Changing a minibinder against an MTH1187 family protein

The target is an MTH1187 family thiamine-binding protein from Methanosarcinales.

Target sequence: MANNIITAEIQIAVLGEDNDSLSGYISSAVKALEKMNIQYQVTPMGTAIQADSIDKILDACKTAHQAILDLGVNRILTNITIDHRIKGSKEMNDKVQSVLSKL

Starting binder sequence: NYEARNAEDSREAQRLWRESPEFQRLLREAAEKGDRRSERRLVRFLERQGIDEIVAEMYAQNYVLYYRLQRDNQ

Here is the predicted structure of the unmutated complex.
């Protein structure tokens, strides 16, 4: 069965802050994703996201970035990598499982 | 090429996470103390391994978050 499955990885770093653990700011992005009822998984290198449309992927990435921006930080670096597979449900499924299984 | 550099640095950071007692100690310390000074020590360790400063910041911050989440999932 072919699925229109899109995976992404979002990596965020907060720069220019000295007061608190910067990983704590990134946790706000994860909490925002949790509220979106989107399939996500925190990885050592960032957060993997899966959805069935590019709009949902981009909304999730924007939401995660905005959650940190709302904390009033000085600088955010955000990398987004999107893997959009149109066909080959087995290949798409295996890739998604590989990303999720590494968590 | 940022994407190619990030991929190479990612593989090295994952290796260090699995194999380096010093990385593991620095990561644990940063996660336990929850302060920027401890995170910066991890960043500096990664830089000494040849990882770019901005990439090292990205990995340090995300590794510390990941480590805390795994421990909280008790």
């Amino acid at each position: 069965m072919a699925n229109n499955i899109i995976t992404a990885e979002i990596q965020i770093a907060v720069l220019g802050e000295d007061n608190d653990s910067l990983s704590g700011y990134i946790s706000s992005a994860v909490k925002a994703l949790e509220k979106m009822n989107i399939q996500y998984q925190v990885t050592p290198m960032g957060t993997a996201i899966q959805a069935d449309s590019i709009d949902k992927i981009l909304d999730a990435c924007k939401t995660a970035h905005q959650a940190i921006l709302d904390l009033g930080v000085n600088r955010i670096l955000t990398n987004i990598t999107i893997d959009h597979r149109i066909k080959g449900s087995k290949e798409m499924n295996d890739k998604v499982q590989s990303v999720l299984s590494k968590l | 090429n940022y994407e190619a550099r990030n991929a190479e640095d990612s593989r090295e950071a994952q290796r260090l996470w699995r194999e380096s007692p010093e990385f593991q100690r620095l990561l644990r310390e940063a996660a336990e103390k929850g302060d920027r000074r401890s995170e910066r020590r991890l960043v500096r360790f990664l830089e000494r391994q040849g990882i770019d400063e901005i990439v090292a910041e990205m990995y340090a911050q995300n590794y510390v978050l990941y480590y805390r989440l795994q421990r909280d999932n008790q």

All structures and binding outcomes here are computed predictions, not experimental measurements.

The first variant combines W17D and E39T, and is predicted to bind worse than the starting design, which remains the baseline. Binder Trp17, in helix 1, lay against target Pro44, while Glu39, in helix 3, hydrogen bonded to the target's Ser21 and Ser23 and the backbone of Leu22 and Ser23. The variant cannot be placed reliably, so the loss of an aromatic ring and of a long hydrogen bond acceptor are only possible causes.

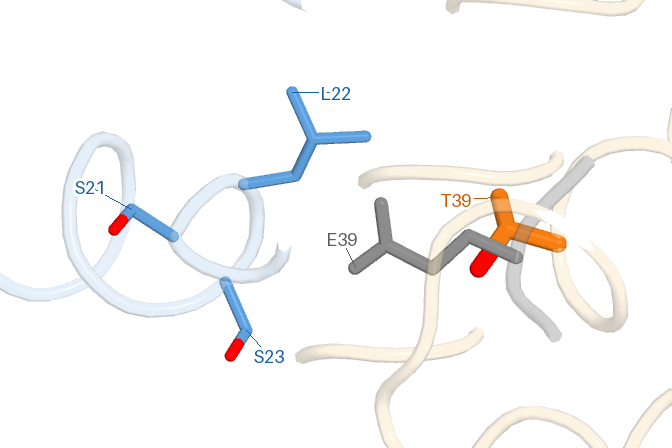
E39T near target Ser21, Leu22 and Ser23, with the old side chain gray, the new one orange and target residues blue. Here and below, any dashes link polar atoms that lie close in one sampled model; only those that persist from model to model count as bonds in the text.

With Y59H and Y63N, both in helix 4, the modelled interaction gets stronger. The binder's two tyrosines rested on target Met45 and Pro44, respectively. His59 only grazes Met45, but the amide of Asn63 hydrogen bonds to the Pro44 backbone. That bond may help, though neither change is tested alone. Both enter the baseline.

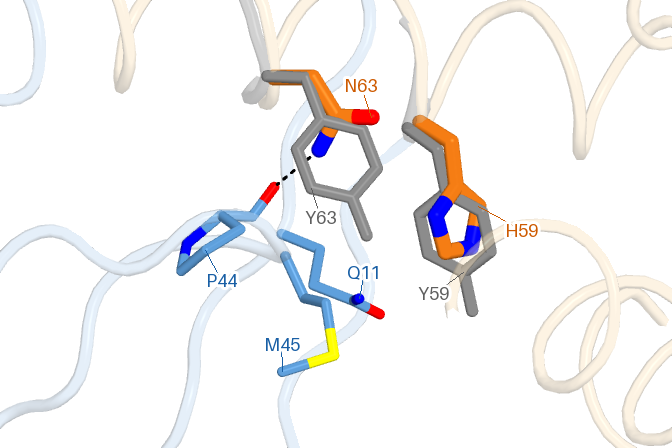
Y59H and Y63N beside target Gln11, Pro44 and Met45.

M58R with Q61G is predicted to bind worse and is dropped. In helix 4, binder Met58 covered target Gln11, Ile12, Ala13 and Leu77, whereas the charged arginine keeps only Gln11. Binder Gln61 touched target Ala13, Leu22 and Ile26 and hydrogen bonded to the Val14 backbone. Glycine gives up that bond and most of the packing, and may also loosen the helix.

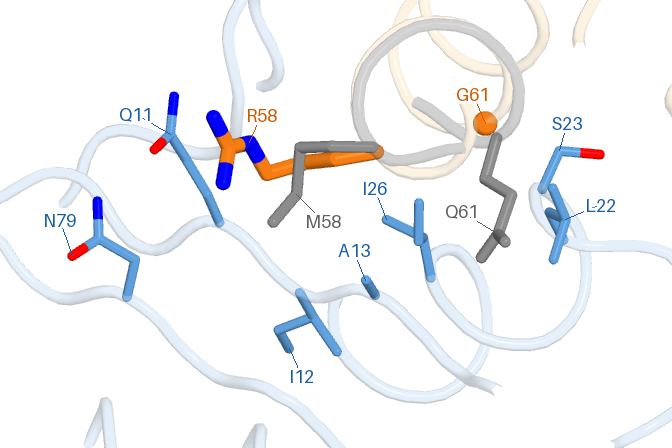
M58R and Q61G near target Gln11, Ala13, Leu22 and Ile26.

Pairing Q14D with E39A weakens the modelled interaction, so the baseline stays. Binder Asp14, in helix 1, touches target Met45 as glutamine did. Binder Ala39 touches target Leu22, but its methyl group cannot replace the glutamate's hydrogen bonds along Ser21 to Ser23, the more visible loss of the pair.

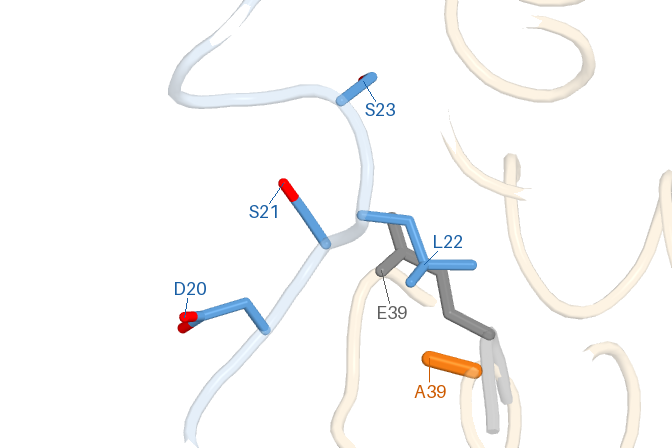
E39A beside target Ser21, Leu22 and Ser23.

Y2T and L65Y together are predicted to bind far worse and are discarded. Binder Tyr2, in helix 1, had no lasting target contact, while Leu65, in helix 4, sat against Ile26 and Ser27 of a target helix. Tyrosine may be too bulky there, but no dependable complex emerges to check this.

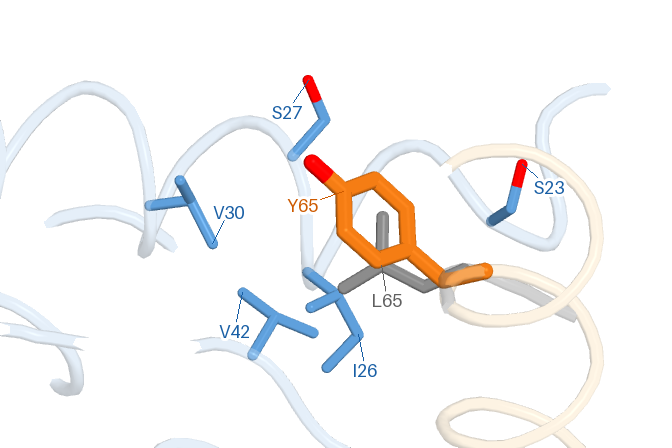
L65Y near target Ile26, Ser27 and Val42.

The modelled interaction gets weaker with V64S and L65Q, and neither is kept. In helix 4, binder Ser64 loses the valine's contact with target Ser23. Binder Gln65 hydrogen bonds to the Ser23 backbone and touches target Gly24 and Ile26, while Glu39 loses its bond to target Ser21. The new polar contacts apparently do not repay the loss of two nonpolar side chains.

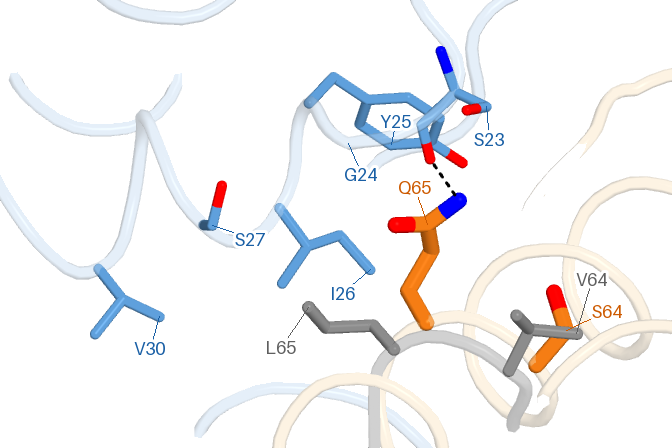
V64S and L65Q near target Ser23, Gly24 and Ile26.

N63M with Y66F leaves predicted binding about the same, and the baseline is retained. Binder Met63 trades the hydrogen bond to target Pro44 for packing against it. Phe66, also in helix 4, covers target Val42, Thr43 and Pro44 as tyrosine did. The hydroxyl therefore looks dispensable, although the two changes could offset each other.

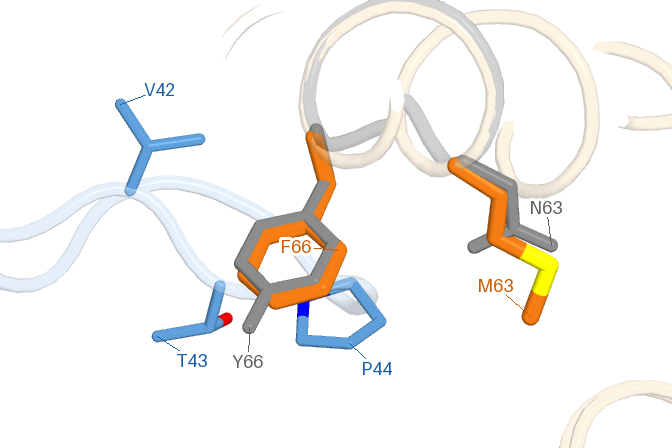
N63M and Y66F against target Val42, Thr43 and Pro44.

S10R alone is predicted to bind worse and is set aside. Binder Ser10, in helix 1, made no persistent contact, whereas arginine reaches a salt bridge with target Glu9 and a hydrogen bond with Gln11. These apparently favorable contacts do not explain the result.

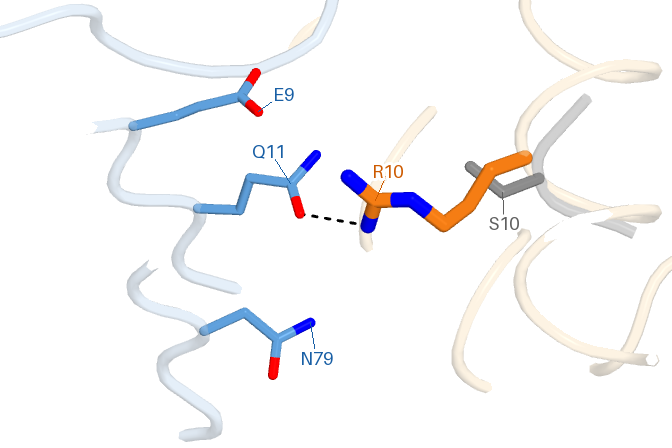
S10R near target Glu9 and Gln11.

N63F strengthens the modelled interaction and joins the baseline. Binder position 63 gives up its hydrogen bond and instead lays a ring against target Pro44 and Met45, whose nonpolar side chains plausibly suit it. Neighboring binder Asn62 also switches its hydrogen bonding from the backbone of target Ile12 to that of Thr43 and Pro44.

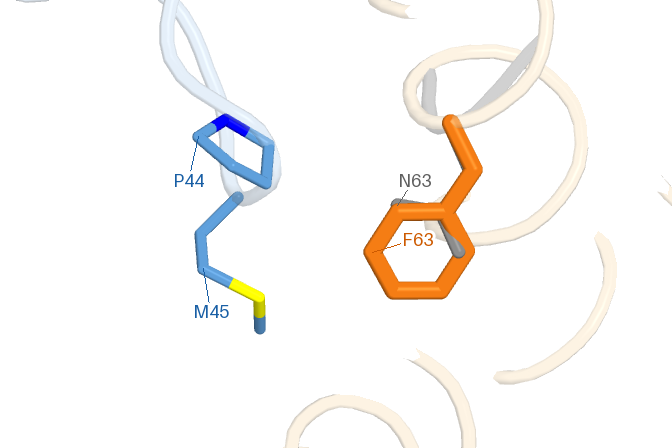
N63F against target Pro44 and Met45.

With F63Y and V64T, the binder is predicted to bind much worse, and both are rejected. Binder Tyr63 still meets target Pro44 and Met45, and Thr64 still meets Ser23, but Asn62 returns to the target's Ile12 backbone. Each change brings a hydroxyl to a nonpolar side chain's position, which may be costly if buried without a partner. Their shares of the loss are unknown.

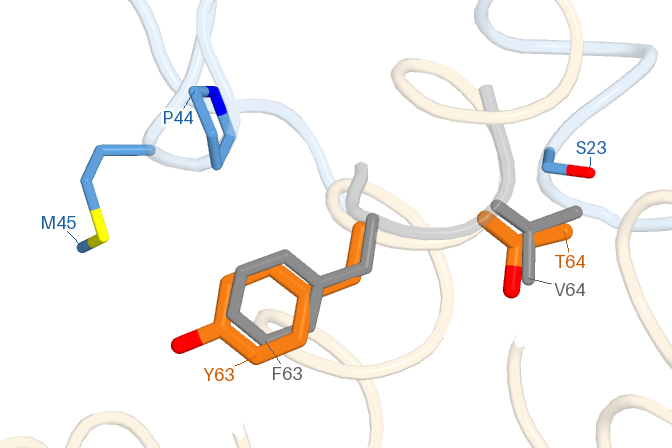
F63Y and V64T near target Ser23, Pro44 and Met45.

R68Q makes the modelled interaction weaker and is not adopted. Binder Arg68, in helix 4, had no consistent target contact, and glutamine merely brushes target Ser23. The lost positive charge might matter, but the contacts offer no explanation.

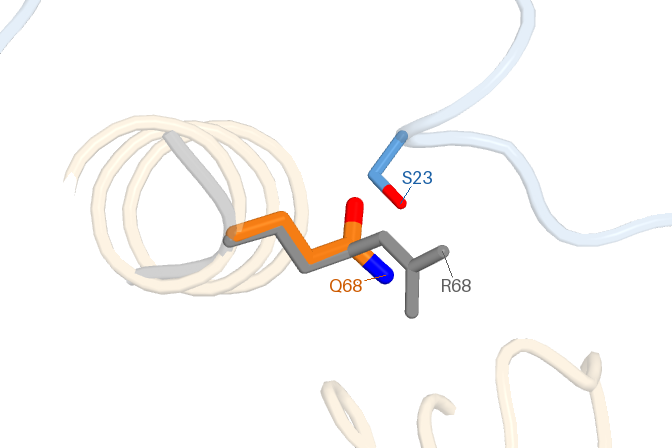
R68Q near target Ser23.

Combining E39L and L65F weakens predicted binding sharply, leaving the baseline unchanged. Binder Leu39 keeps contact with target Leu22 but cannot form the glutamate's hydrogen bonds. Phe65 spreads beyond the leucine's contacts with target Ser27 and Val42 to Ser23, Ile26 and Val30, while binder Asn62 again falls back to target Ile12. Touching more residues does not guarantee a better fit.

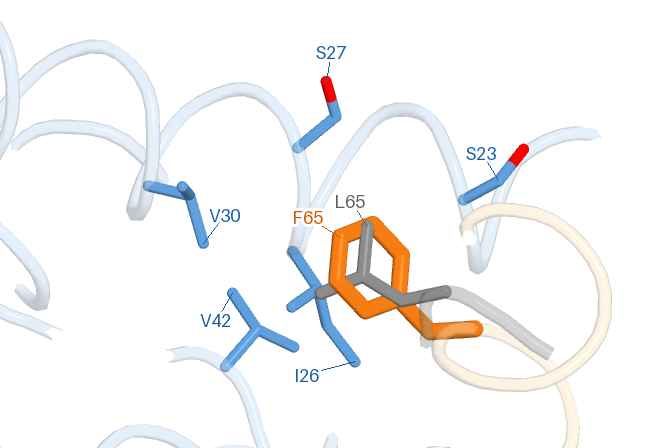
L65F among target Ser23, Ile26, Ser27, Val30 and Val42.

The W17Y variant is predicted to bind worse, so tryptophan stays. Both binder residues rest against target Pro44. Aromatic faces pair well with proline, and the larger tryptophan ring may cover it more fully.

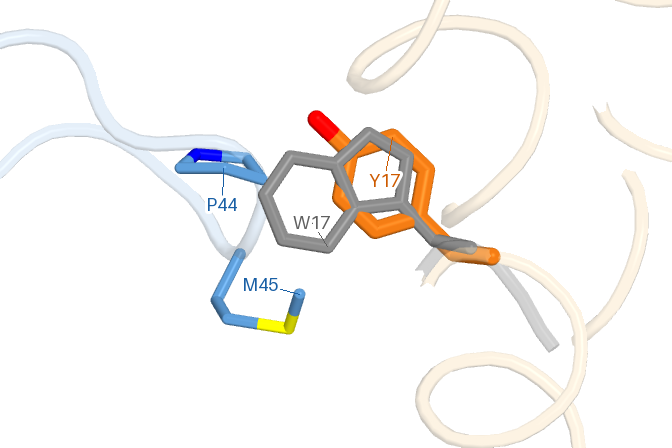
W17Y beside target Pro44 and Met45.

For N62H with V64R, the modelled interaction gets much weaker, and the pair is dropped. Binder Asn62 had bonded to the backbone of target Thr43 and Pro44, and Val64 had touched Ser23. Larger side chains could crowd either site, but the variant's placement is too uncertain to tell.

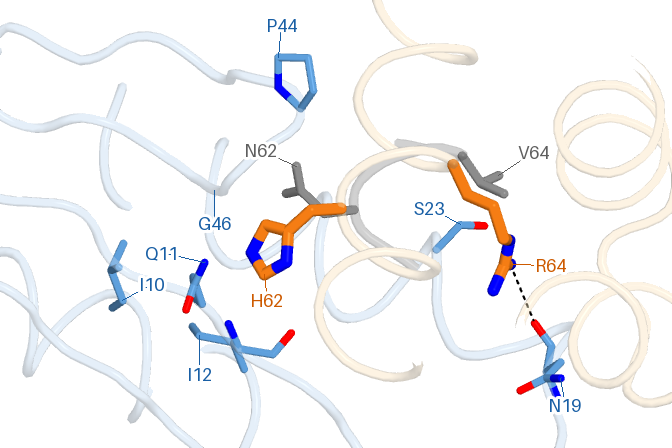
N62H and V64R near target Ile12, Ser23 and Pro44.

E57K leaves the modelled interaction essentially unchanged and is not carried forward. In helix 4, binder Lys57 touches target Leu15 just as glutamate did, suggesting that the side chain's carbon stem matters more than its charge. Binder Glu39 loses its bonds to target Ser23 with no evident net cost.

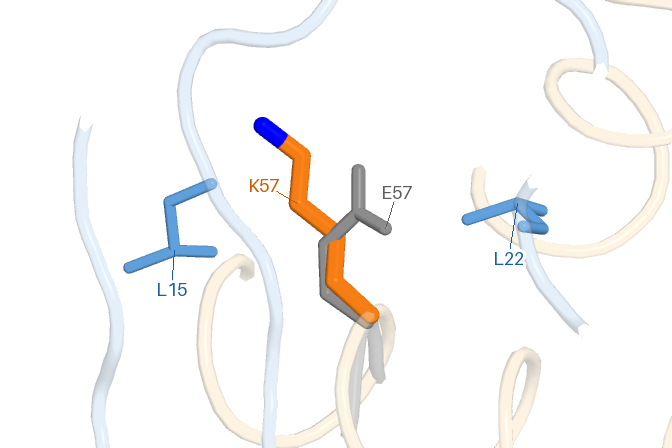
E57K near target Leu15 and Leu22.

E3A together with S10R is predicted to bind better, and both enter the baseline. Binder position 3, in helix 1, makes no stable target contact before or after. Where Ser10 skimmed target Met45, Arg10 now lies against it and forms a salt bridge with target Glu9. Because S10R alone weakened predicted binding earlier, the gain may depend on Ala3, on the Phe63 acquired since, or on both.

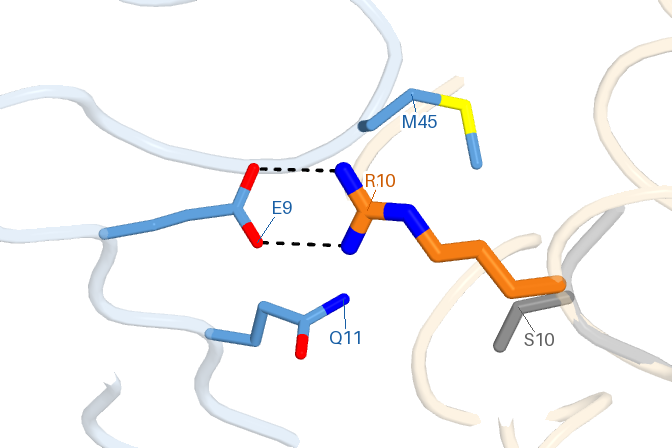
S10R with target Glu9, Gln11 and Met45.

E57Q with F63M gives a weaker modelled interaction and is not kept. Binder Gln57 still touches target Leu15, and Met63 still touches Pro44 and Met45. However, binder Asn62 exchanges its bonds to target Thr43 and Pro44 for Ile12. The earlier tolerance at position 57 points toward the lost ring, without proving it responsible.

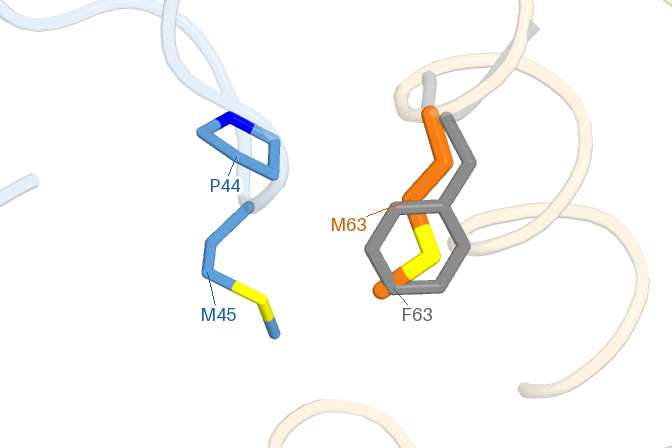
F63M against target Pro44 and Met45.

The variant with Q61Y and N62Y is predicted to bind far worse, and the baseline holds. Both original binder amides hydrogen bonded to target backbone, Gln61 at Val14 and Asn62 at Thr43 and Pro44. Two bulky rings probably cannot reproduce that close fit, though no trustworthy arrangement is obtained.

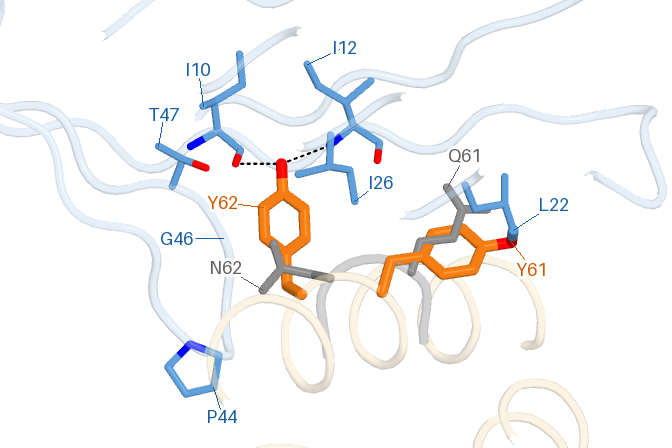
Q61Y and N62Y near target Ile12, Leu22, Ile26 and Pro44.

F63M on its own is predicted to bind worse, so phenylalanine stays. Binder Met63 reaches the same target residues, Pro44 and Met45, and Asn62 keeps its bonds. This suggests that the flat, rigid ring itself fits better than a flexible chain.

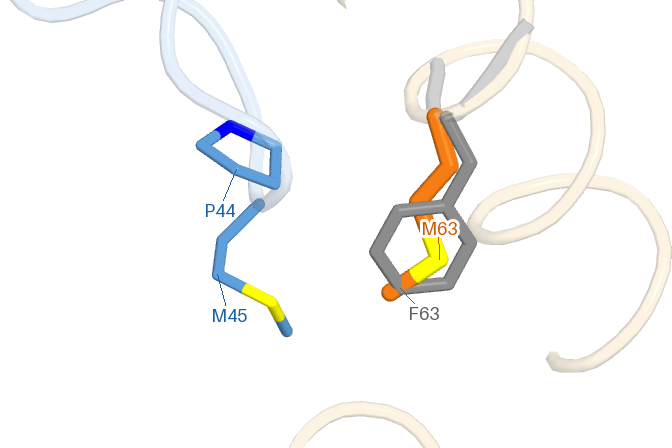
F63M beside target Pro44 and Met45.

The best design carries E3A, S10R, Y59H and Y63F relative to the start. It is predicted to bind far better, with a confidently modelled interface.

Final binder sequence: NYAARNAEDRREAQRLWRESPEFQRLLREAAEKGDRRSERRLVRFLERQGIDEIVAEMHAQNFVLYYRLQRDNQ

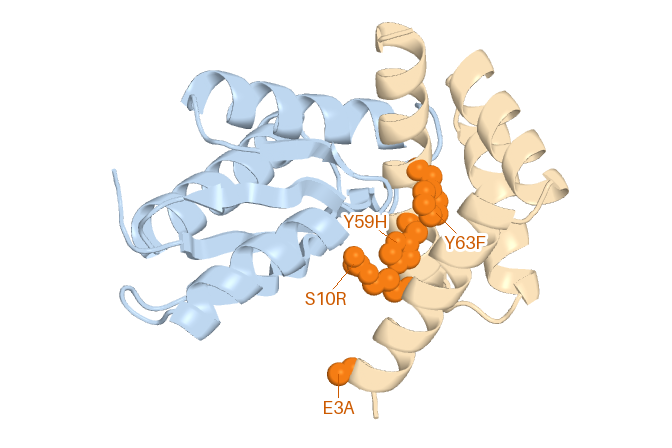
The final complex, with the target pale blue, the binder pale orange and side chains that differ from the start as orange spheres.

The predictions favor a binder that covers target Pro44 and Met45 with large nonpolar rings. Single changes support phenylalanine over asparagine or methionine at binder position 63, and tryptophan over tyrosine at 17. Helix 4 carries most of the remaining interface. Its favored pattern has amides at 61 and 62 to bond with target backbone, Met58 over target Ala13 and Leu77, compact nonpolar Val64 and Leu65 against the target helix, and an aromatic at 66 along target Val42 to Pro44. Binder Glu39 supplies hydrogen bonds to target Ser21 through Ser23. These latter preferences rest on paired changes and are less certain.

At the edges, the predictions favor keeping binder Arg68, tolerate either charge at 57, and support Arg10 opposite target Glu9 only in the design that also has Ala3 and Phe63. They argue against bulky replacements at binder positions 61, 62 and 65, polar ones at 64, and loss of the carboxylate at 39.